# Fitting a nanobody around a baseplate phenylalanine

A phenylalanine sat on a loop of the target, a baseplate protein from Alphaproteobacteria, and the starting nanobody cupped its ring with residues from CDR1, CDR2 and the framework.

Target sequence: MTGSRKFLGSGLAFPLRVTPRGGIETASEERLVQQSIWVILSTAKGEMQRNPRFGCGIHDLVFTNNIPANRAQIAHQVRAALLEWERRIDLVDVRVEQGEAPNQLLIGIDYRLRANHAYGNLVYPFHLFDQGGSSRAA

Starting nanobody: QVQLQESGGGLVQAGGSLRLSCAGSGRTISTYNMAWFRQAPGKEREFVSSITPGGDNTVYRDSVKGRFTIARDNAANAVYLQMNSLKPEDTAVYYCAALDPATGAIYWGQGTQVTVSS

Here is the predicted structure of the unmutated complex.
């Protein structure tokens, strides 16, 4: 049992798995990779002063409409950022699907660790600005 | 919760300049995506410009590119819109907007009137 996983709540996106005793380095590497993926996706380019090229271009897209072409552009930006900044994985798939809220997209990322060929998955919630104007917080 | 207050609107002749300010209060806006929108009478609200939390990436509506500049000052908890070479078609109420990327919450200011006389 790996109760030290970072994701909480009823909709866990990160699968729980039992790691072999001899695989503690693999479990630590996967944890570090998932943390890195999260940091890459959550960082706007220019936000990190020491490396302004670091991050993901999805933050430039928050004010676009929720249509298939823009979802494809979001997927493209995610792929580009991970290929550049997370070298410990082979990227298997990136999907962008409608979340529960109208302005929420769920970015699903399937990957394979290069070190041991183990498959993994991460779901990153990304919010668009709703240009319809009816969903504003006061 | 964050509150947004625009200022700097007014009456200006075509070709003139104005600088709009949007002050955040209640919470820092340094991690938010910030934008300006505008709404002319009888028209739908339209996107004008946006800026990412890091400040390096800006987006502009095509009709304002080269004339308007968005900037943020996180120390002052504020966002600005410098409007140069104003045209009568820029006449509108200008709104500051914020998106909290962590929660998806959206906040609007009350708006400031910009009137460009020909």
């Amino acid at each position: 049992m790996t109760g030290s996983r970072k994701f909480l709540g009823s909709g866990l996106a990160f699968p729980l798995r039992v790691t072999p005793r001899g695989g503690i380095e693999t479990a630590s590497e996967e944890r570090l990779v998932q943390q890195s993926i999260w940091v890459i996706l959550s960082t706007a380019k220019g936000e990190m002063q020491r490396n302004p090229r670091f991050g993901c271009g999805i933050h430039d897209l928050v004010f676009t409409n929720n249509i298939p072409a823009n979802r494809a552009q979001i997927a493209h930006q995610v792929r580009a950022a991970l290929l550049e900044w997370e070298r410990r994985i082979d990227l298997v798939d990136v999907r962008v699907e409608q979340g529960e809220a109208p302005n929420q997209l769920l970015i699903g990322i399937d990957y394979r660790l290069r070190a041991n060929h183990a498959y993994g998955n991460l779901v990153y919630p990304f919010h668009l600005f709703d240009q319809g104007g009816s969903s504003r917080a006061a | 919760q964050v509150q947004l207050q625009e200022s700097g609107g007014g009456l200006v002749q075509a070709g003139g300049s104005l600088r709009l300010s949007c002050a955040g209060s209640g919470r820092t806006i340094s991690t938010y995506n910030m934008a300006w929108f505008r709404q002319a009478p009888g028209k739908e609200r339209e996107f004008v410009s946006s800026i990412t939390p890091g400040g390096d990436n800006t987006v502009y509506r095509d009709s304002v590119k080269g004339r308007f500049t968005i900037a943020r000052d996180n120390a002052a908890n504020a966002v600005y819109l410098q409007m140069n070479s104003l045209k009568p078609e820029d006449t509108a109420v200008y709104y500051c907007a914020a998106l909290d990327p962590a929660t998806g919450a959206i906040y609007w200011g009350q708006g400031t009137q910009v009137t460009v006389s020909s």

Every structure and change in binding described here was predicted by computation, and none was observed in an experiment. Numbering is sequential along each chain and follows no antibody scheme.

That phenylalanine was Phe63, surrounded by the binder's Ala35, Phe37, Phe47 and Ser50. A second target ring, Phe129, lay against the binder's Phe37, Ala97, Leu99 and Ile106. Each trial mutated the best design so far, called the reference, and was compared with it.

## Trial 1: A35G + P53L

Following A35G + P53L, the target was predicted to be bound less well than by the reference. The binder's Ala35, in CDR1, had rested on target Phe63, while Pro53, in CDR2, had only grazed target Glu47. The variant could not be placed reliably. Glycine may have left a gap beside the ring, but neither mutation was tested alone.

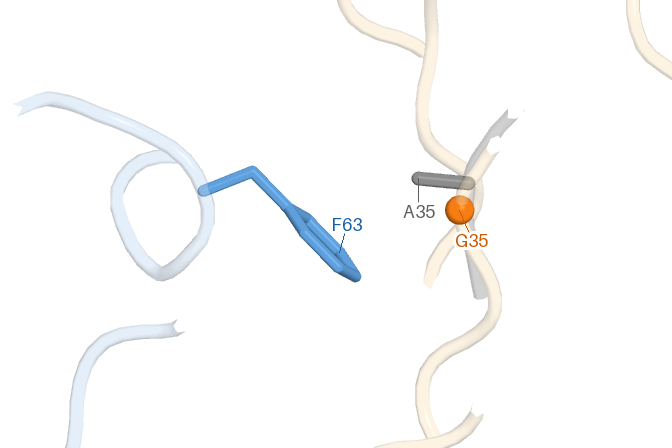
A35G beside target Phe63, with the old side chain in gray, the new residue in orange and the target in blue. Only one of the repeated predictions is pictured each time, with dashes for its possible hydrogen bonds; the description keeps to bonds found in a majority of the models.

## Trial 2: D56S + N57S

The predicted effect of D56S + N57S on affinity was beneficial. In CDR2, Asp56 had hardly reached target Gly46, and Asn57 had hydrogen-bonded to the backbone of target Lys45. Now Ser56 took over the bond to that backbone, and Ser57 bonded to target Asp60.

Short, neutral hydroxyl groups plausibly suited this patch of backbone and acidic side chains. The pair was carried forward as the new reference.

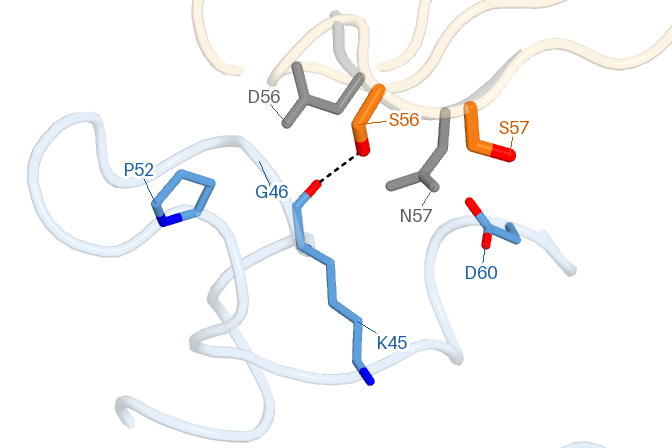
D56S + N57S with target Lys45, Gly46, Pro52 and Asp60.

## Trial 3: S50T + G104S

With S50T + G104S, affinity was expected to fall sharply. Ser50 in CDR2 had lined the pocket for target Phe63, and Gly104 in CDR3 had skimmed target Asn103 and His127. Both mutations added a little bulk near the target, but no dependable complex emerged to show whether either caused crowding.

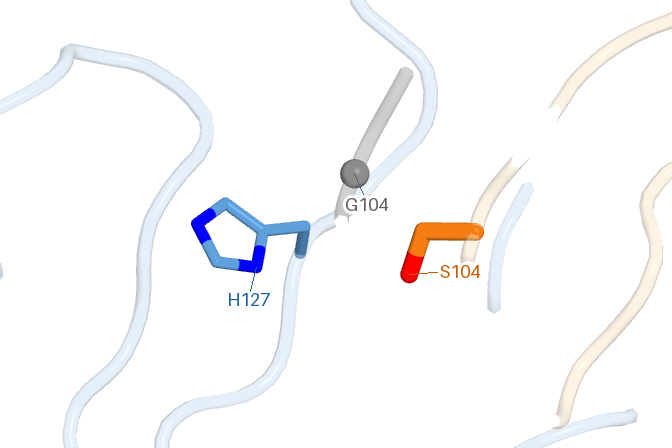
G104S next to target His127.

## Trial 4: G104S

After G104S alone, the target was predicted to be bound far less well, so this mutation did not need S50T to do harm. The binding geometry was again uncertain, and the glycine's faint contacts with target Asn103 and His127 did not explain so large a loss. CDR3 may have needed a backbone shape that glycine adopts easily, or lacked room for a side chain.

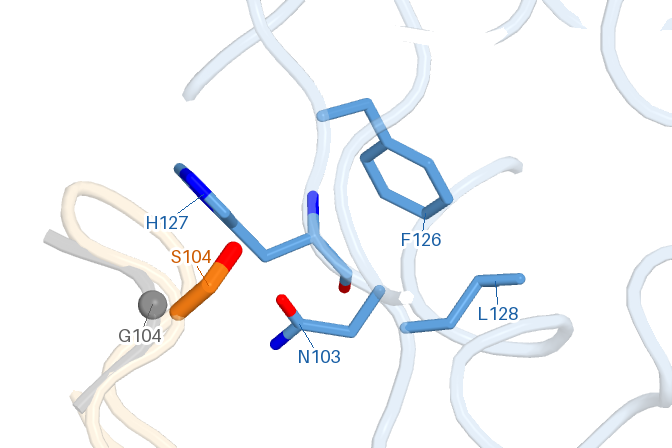
G104S laid onto the reference's pose, with target Asn103, Phe126, His127 and Leu128.

## Trial 5: S50I + S56G

The computed effect of S50I + S56G on affinity was strongly detrimental. In the reference, the binder's Ser50 touched target Phe63 and its Ser56 bonded to the backbone of target Lys45. Isoleucine may have overfilled the pocket, while glycine removed a hydroxyl and may have loosened CDR2. Without a trustworthy structure, both explanations stayed open.

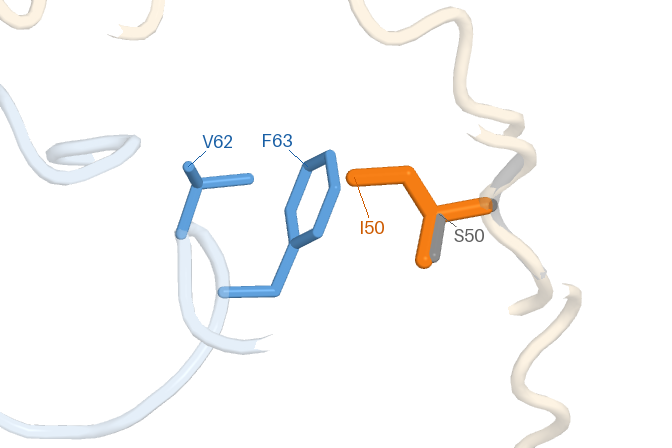
S50I superimposed on the reference's pose, near target Val62 and Phe63.

## Trial 6: S56D + S57A

With S56D + S57A, affinity was expected to decrease. These CDR2 serines had hydrogen-bonded to the target's Lys45 backbone and Asp60, respectively, and the new contacts could not be assigned. Alanine has no hydroxyl to offer, and aspartate brought negative charge back toward an acidic patch, so either could have contributed.

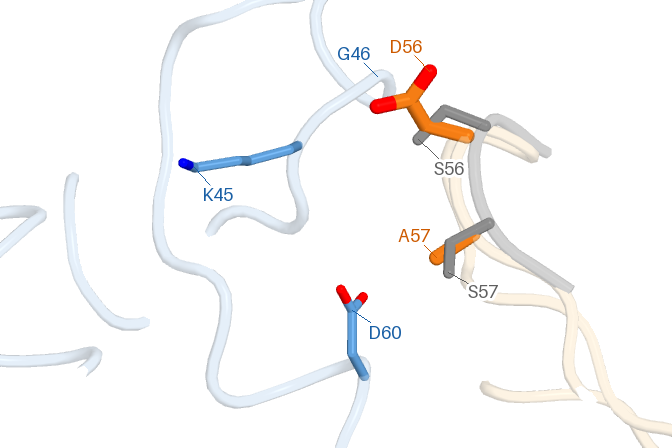
S56D + S57A with target Lys45, Gly46 and Asp60.

## Trial 7: S57M

Following S57M, modelled binding was weaker than the reference's. Although the variant had no reliable placement, this single mutation showed that the binder's position 57 mattered on its own. Methionine's long, nonpolar side chain cannot donate a hydrogen bond to target Asp60 as serine's can, which was a likely cause.

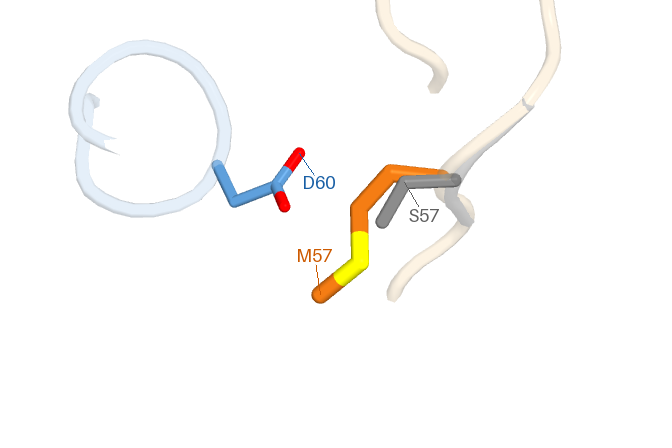
S57M laid onto the reference's pose beside target Asp60.

## Trial 8: S56D + S57E

The effect of S56D + S57E on predicted affinity was severely detrimental. Carboxylates replaced the binder serines that had bonded to the target's Lys45 backbone and Asp60, and no clear binding mode emerged. The variant differed from that of trial 6 only in having glutamate for alanine at position 57. Its larger loss suggested repulsion from target Asp60.

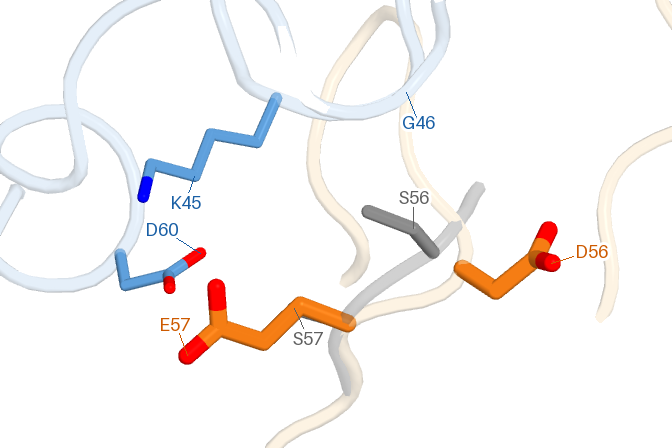
S56D + S57E overlaid on the reference's pose, with target Lys45, Gly46 and Asp60.

## Trial 9: S30G + A102E

With S30G + A102E, affinity was expected to increase. Position 30 in CDR1 had no lasting contact with the target as serine or glycine, and position 102 in CDR3 only brushed target His127 as alanine or glutamate. Elsewhere, the binder's Val59 came to rest against target Asp60.

The mutated residues' own contacts did not explain the gain, though a subtle change in loop shape was possible. Both mutations joined the reference.

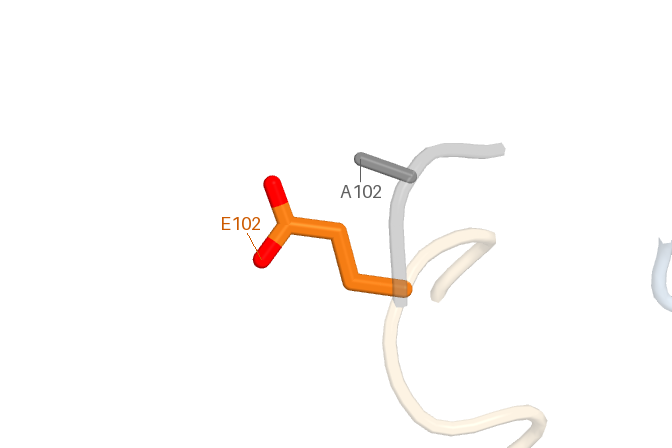
A102E, with no target residue close enough to be drawn.

## Trial 10: M34K + T103Y

After M34K + T103Y, the target was predicted to be held much more weakly. Met34 in CDR1 had made only marginal contact with target Phe63, as had Thr103 in CDR3 with target His127, and the variant's placement was uncertain. This methionine usually points into a nanobody's core, where lysine's charge would be costly, but the bulky tyrosine could also have been responsible.

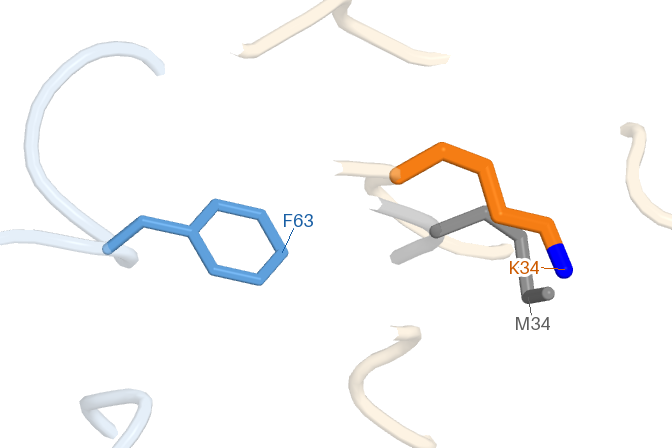
M34K near target Phe63.

## Trial 11: A97Y + G104K

The modelled effect of A97Y + G104K on affinity was highly unfavorable. In the current reference, the binder's Ala97 lay against target Phe129, and the backbone of its Gly104 hydrogen-bonded to target Asn103. No convincing complex was found with these small CDR3 residues enlarged. Crowding was plausible at either site, and even serine had been poorly tolerated at 104.

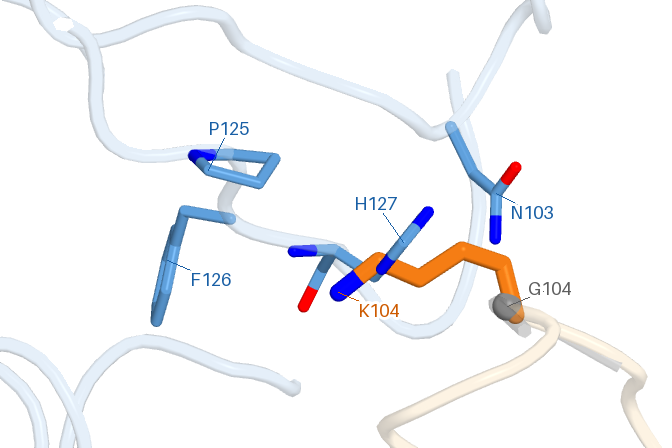
G104K laid onto the reference's pose, with target Asn103, Pro125, Phe126 and His127.

## Trial 12: S56D

With S56D alone, affinity was expected to drop. By now, the binder's Ser56 sat against target Gly46 and hydrogen-bonded to the backbone of target Glu47. Aspartate kept the packing but lost the bond. This supported the idea that position 56 favored a neutral hydrogen-bond donor over a carboxylate.

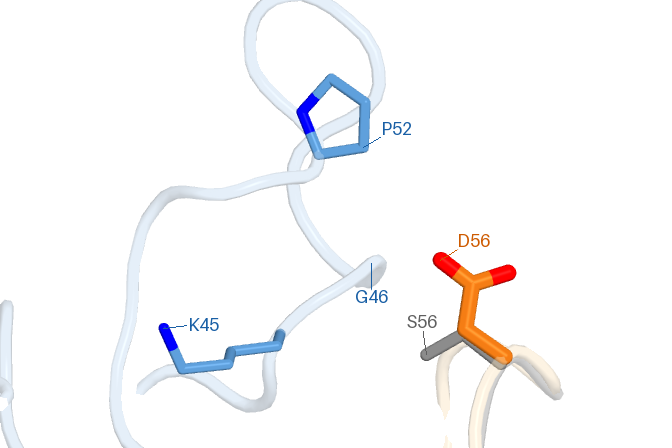
S56D with the old binder laid onto the new pose, near target Lys45, Gly46 and Pro52.

## Trial 13: S57K + V59Q

Following S57K + V59Q, predicted binding was worse than the reference's. In CDR2, Lys57 leaned on target Asp60 without serine's hydrogen bond, while Gln59 traded valine's packing for a bond to that aspartate's backbone. The binder's Thr52 and Pro53 gained contacts with target Asp60 and Ala44, respectively, but its Ser56 lost hold of target Gly46 and Glu47.

Placing lysine beside aspartate produced no salt bridge here, and the rearranged contacts apparently cost more than they returned.

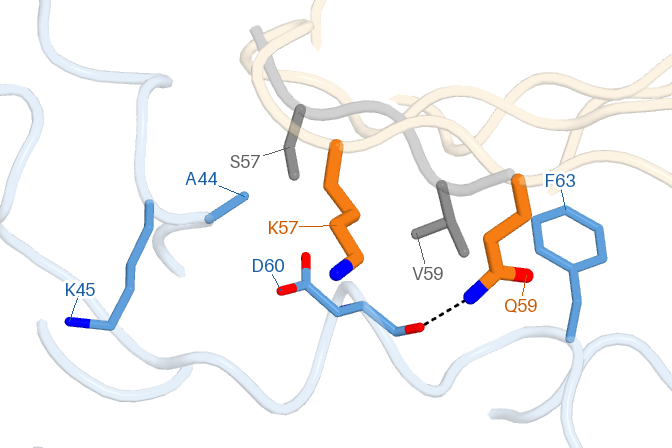
S57K + V59Q with target Ala44, Lys45, Asp60 and Phe63.

## Trial 14: I106R

The predicted effect of I106R on affinity was strongly beneficial. Ile106 in CDR3 had simply rested on target Phe129. Arginine preserved that contact, reached target Asn103 and hydrogen-bonded to the Phe129 backbone. The nanobody also shifted, bringing its framework to target Gln131, which Phe37 touched and the Arg45 backbone hydrogen-bonded to.

Arginine's hydrocarbon stem probably stood in for isoleucine while its polar tip added a bond that isoleucine's side chain could not make. I106R was carried forward.

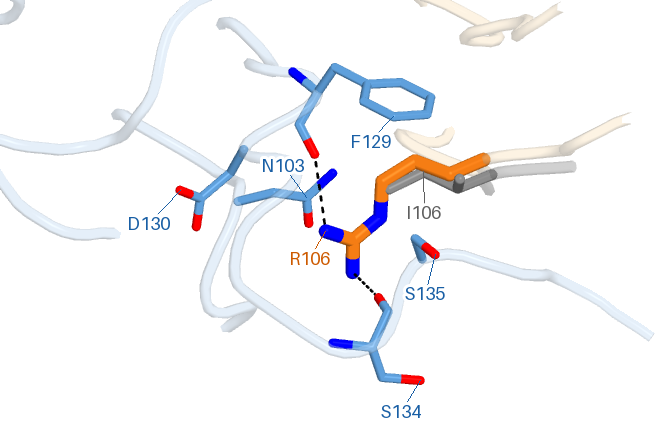
I106R with target Asn103, Phe129, Asp130, Ser134 and Ser135.

## Trial 15: L99I + P101V

With L99I + P101V, affinity was expected to decline steeply. In CDR3, Ile99 retained leucine's contacts with target His127, Leu128 and Phe129 but exchanged Val62 for Phe63. The binder's Val101 kept proline's backbone bond to target His127, added a backbone-to-backbone bond there, and touched target Val62 and Phe126.

However, the nanobody moved, and its Ser56 lost contact with target Gly46 and Glu47. That distant loss, or giving up proline's rigidity, may have outweighed the local gains.

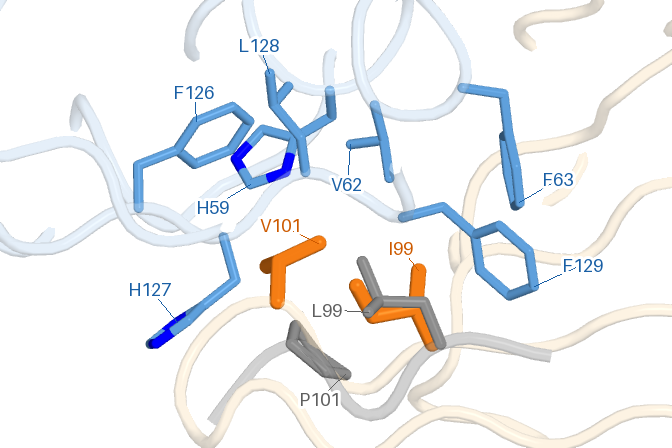
L99I + P101V with target His59, Val62, Phe63 and Phe126 through Phe129.

## Trial 16: A35L + S57N

After A35L + S57N, the target was predicted to be bound far less tightly. The binder's Asn57 still bonded to target Asp60 and also touched Ala44. Its Leu35 reached target Phe129 as well as Phe63, and its Phe37 and Trp108 gained contacts with target Phe129 and Gln131, respectively.

Yet the binder's Asn33, Phe37 and Ser50 all parted from target Phe63. Leucine may have wedged the ring out of its pocket, although the two mutations were not separated.

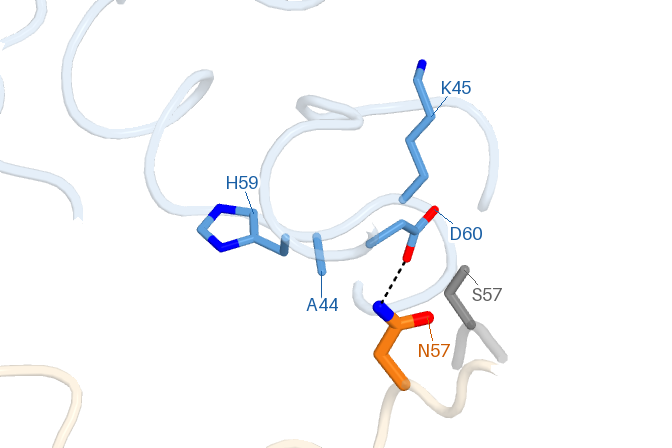
S57N with target Ala44, Lys45, His59 and Asp60.

## Trial 17: V59H

The computed effect of V59H on affinity was heavily detrimental. Val59 in CDR2 had nestled against target Asp60, whereas histidine found no consistent partner. The larger, more polar ring probably fitted less well, though the lost contact alone hardly explained the size of the drop.

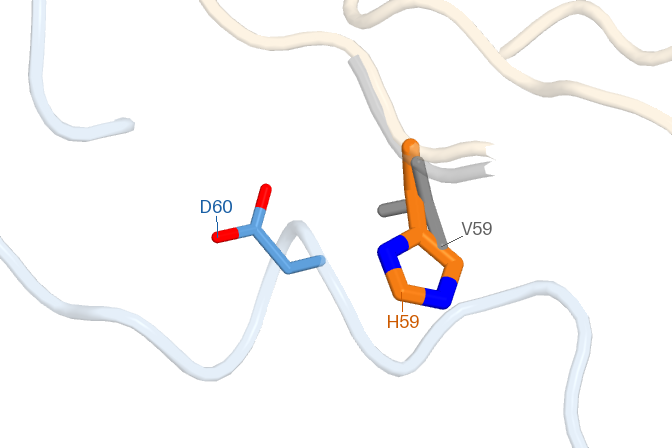
V59H beside target Asp60.

## The final design

The best design overall came from trial 14 and carried S30G + D56S + N57S + A102E + I106R. It was predicted to bind far better than the starting nanobody, and its interface was modelled with confidence.

Final sequence: QVQLQESGGGLVQAGGSLRLSCAGSGRTIGTYNMAWFRQAPGKEREFVSSITPGGSSTVYRDSVKGRFTIARDNAANAVYLQMNSLKPEDTAVYYCAALDPETGARYWGQGTQVTVSS

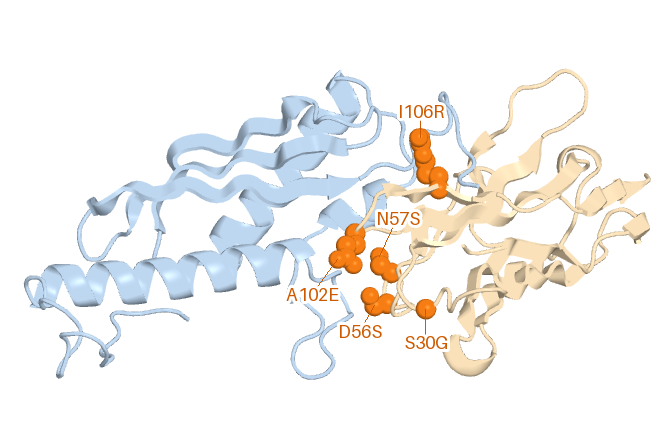
The whole final complex, with the target in pale blue, the binder in pale orange and the side chains that differ from the start as orange spheres.

## What this target wants from a binder

Around target Phe63, the predictions favored a pocket of binder Asn33, Phe37 and Phe47, with small Ala35 and Ser50 leaving room for the ring. Around target Phe129, they favored binder Ala97, Leu99 and Trp108, plus an arginine at 106 that could both pack and bond to the backbone. The binder's Pro101 and Gly104 supplied backbone hydrogen bonds to target His127 and Asn103.

At the polar patch of target Lys45, Gly46, Glu47 and Asp60, the preferred binder residues were small hydrogen-bond donors, Ser56 and Ser57, with compact Val59 alongside.

Single mutations argued against giving the binder aspartate at 56, methionine at 57, histidine at 59 or even a small side chain at 104. Paired mutations warned, less directly, against an acid at 57, resizing 35 or 50, and changing 99 and 101 together. New contacts did not improve predicted binding when they came at the expense of the pocket for target Phe63 or the grip of binder Ser56.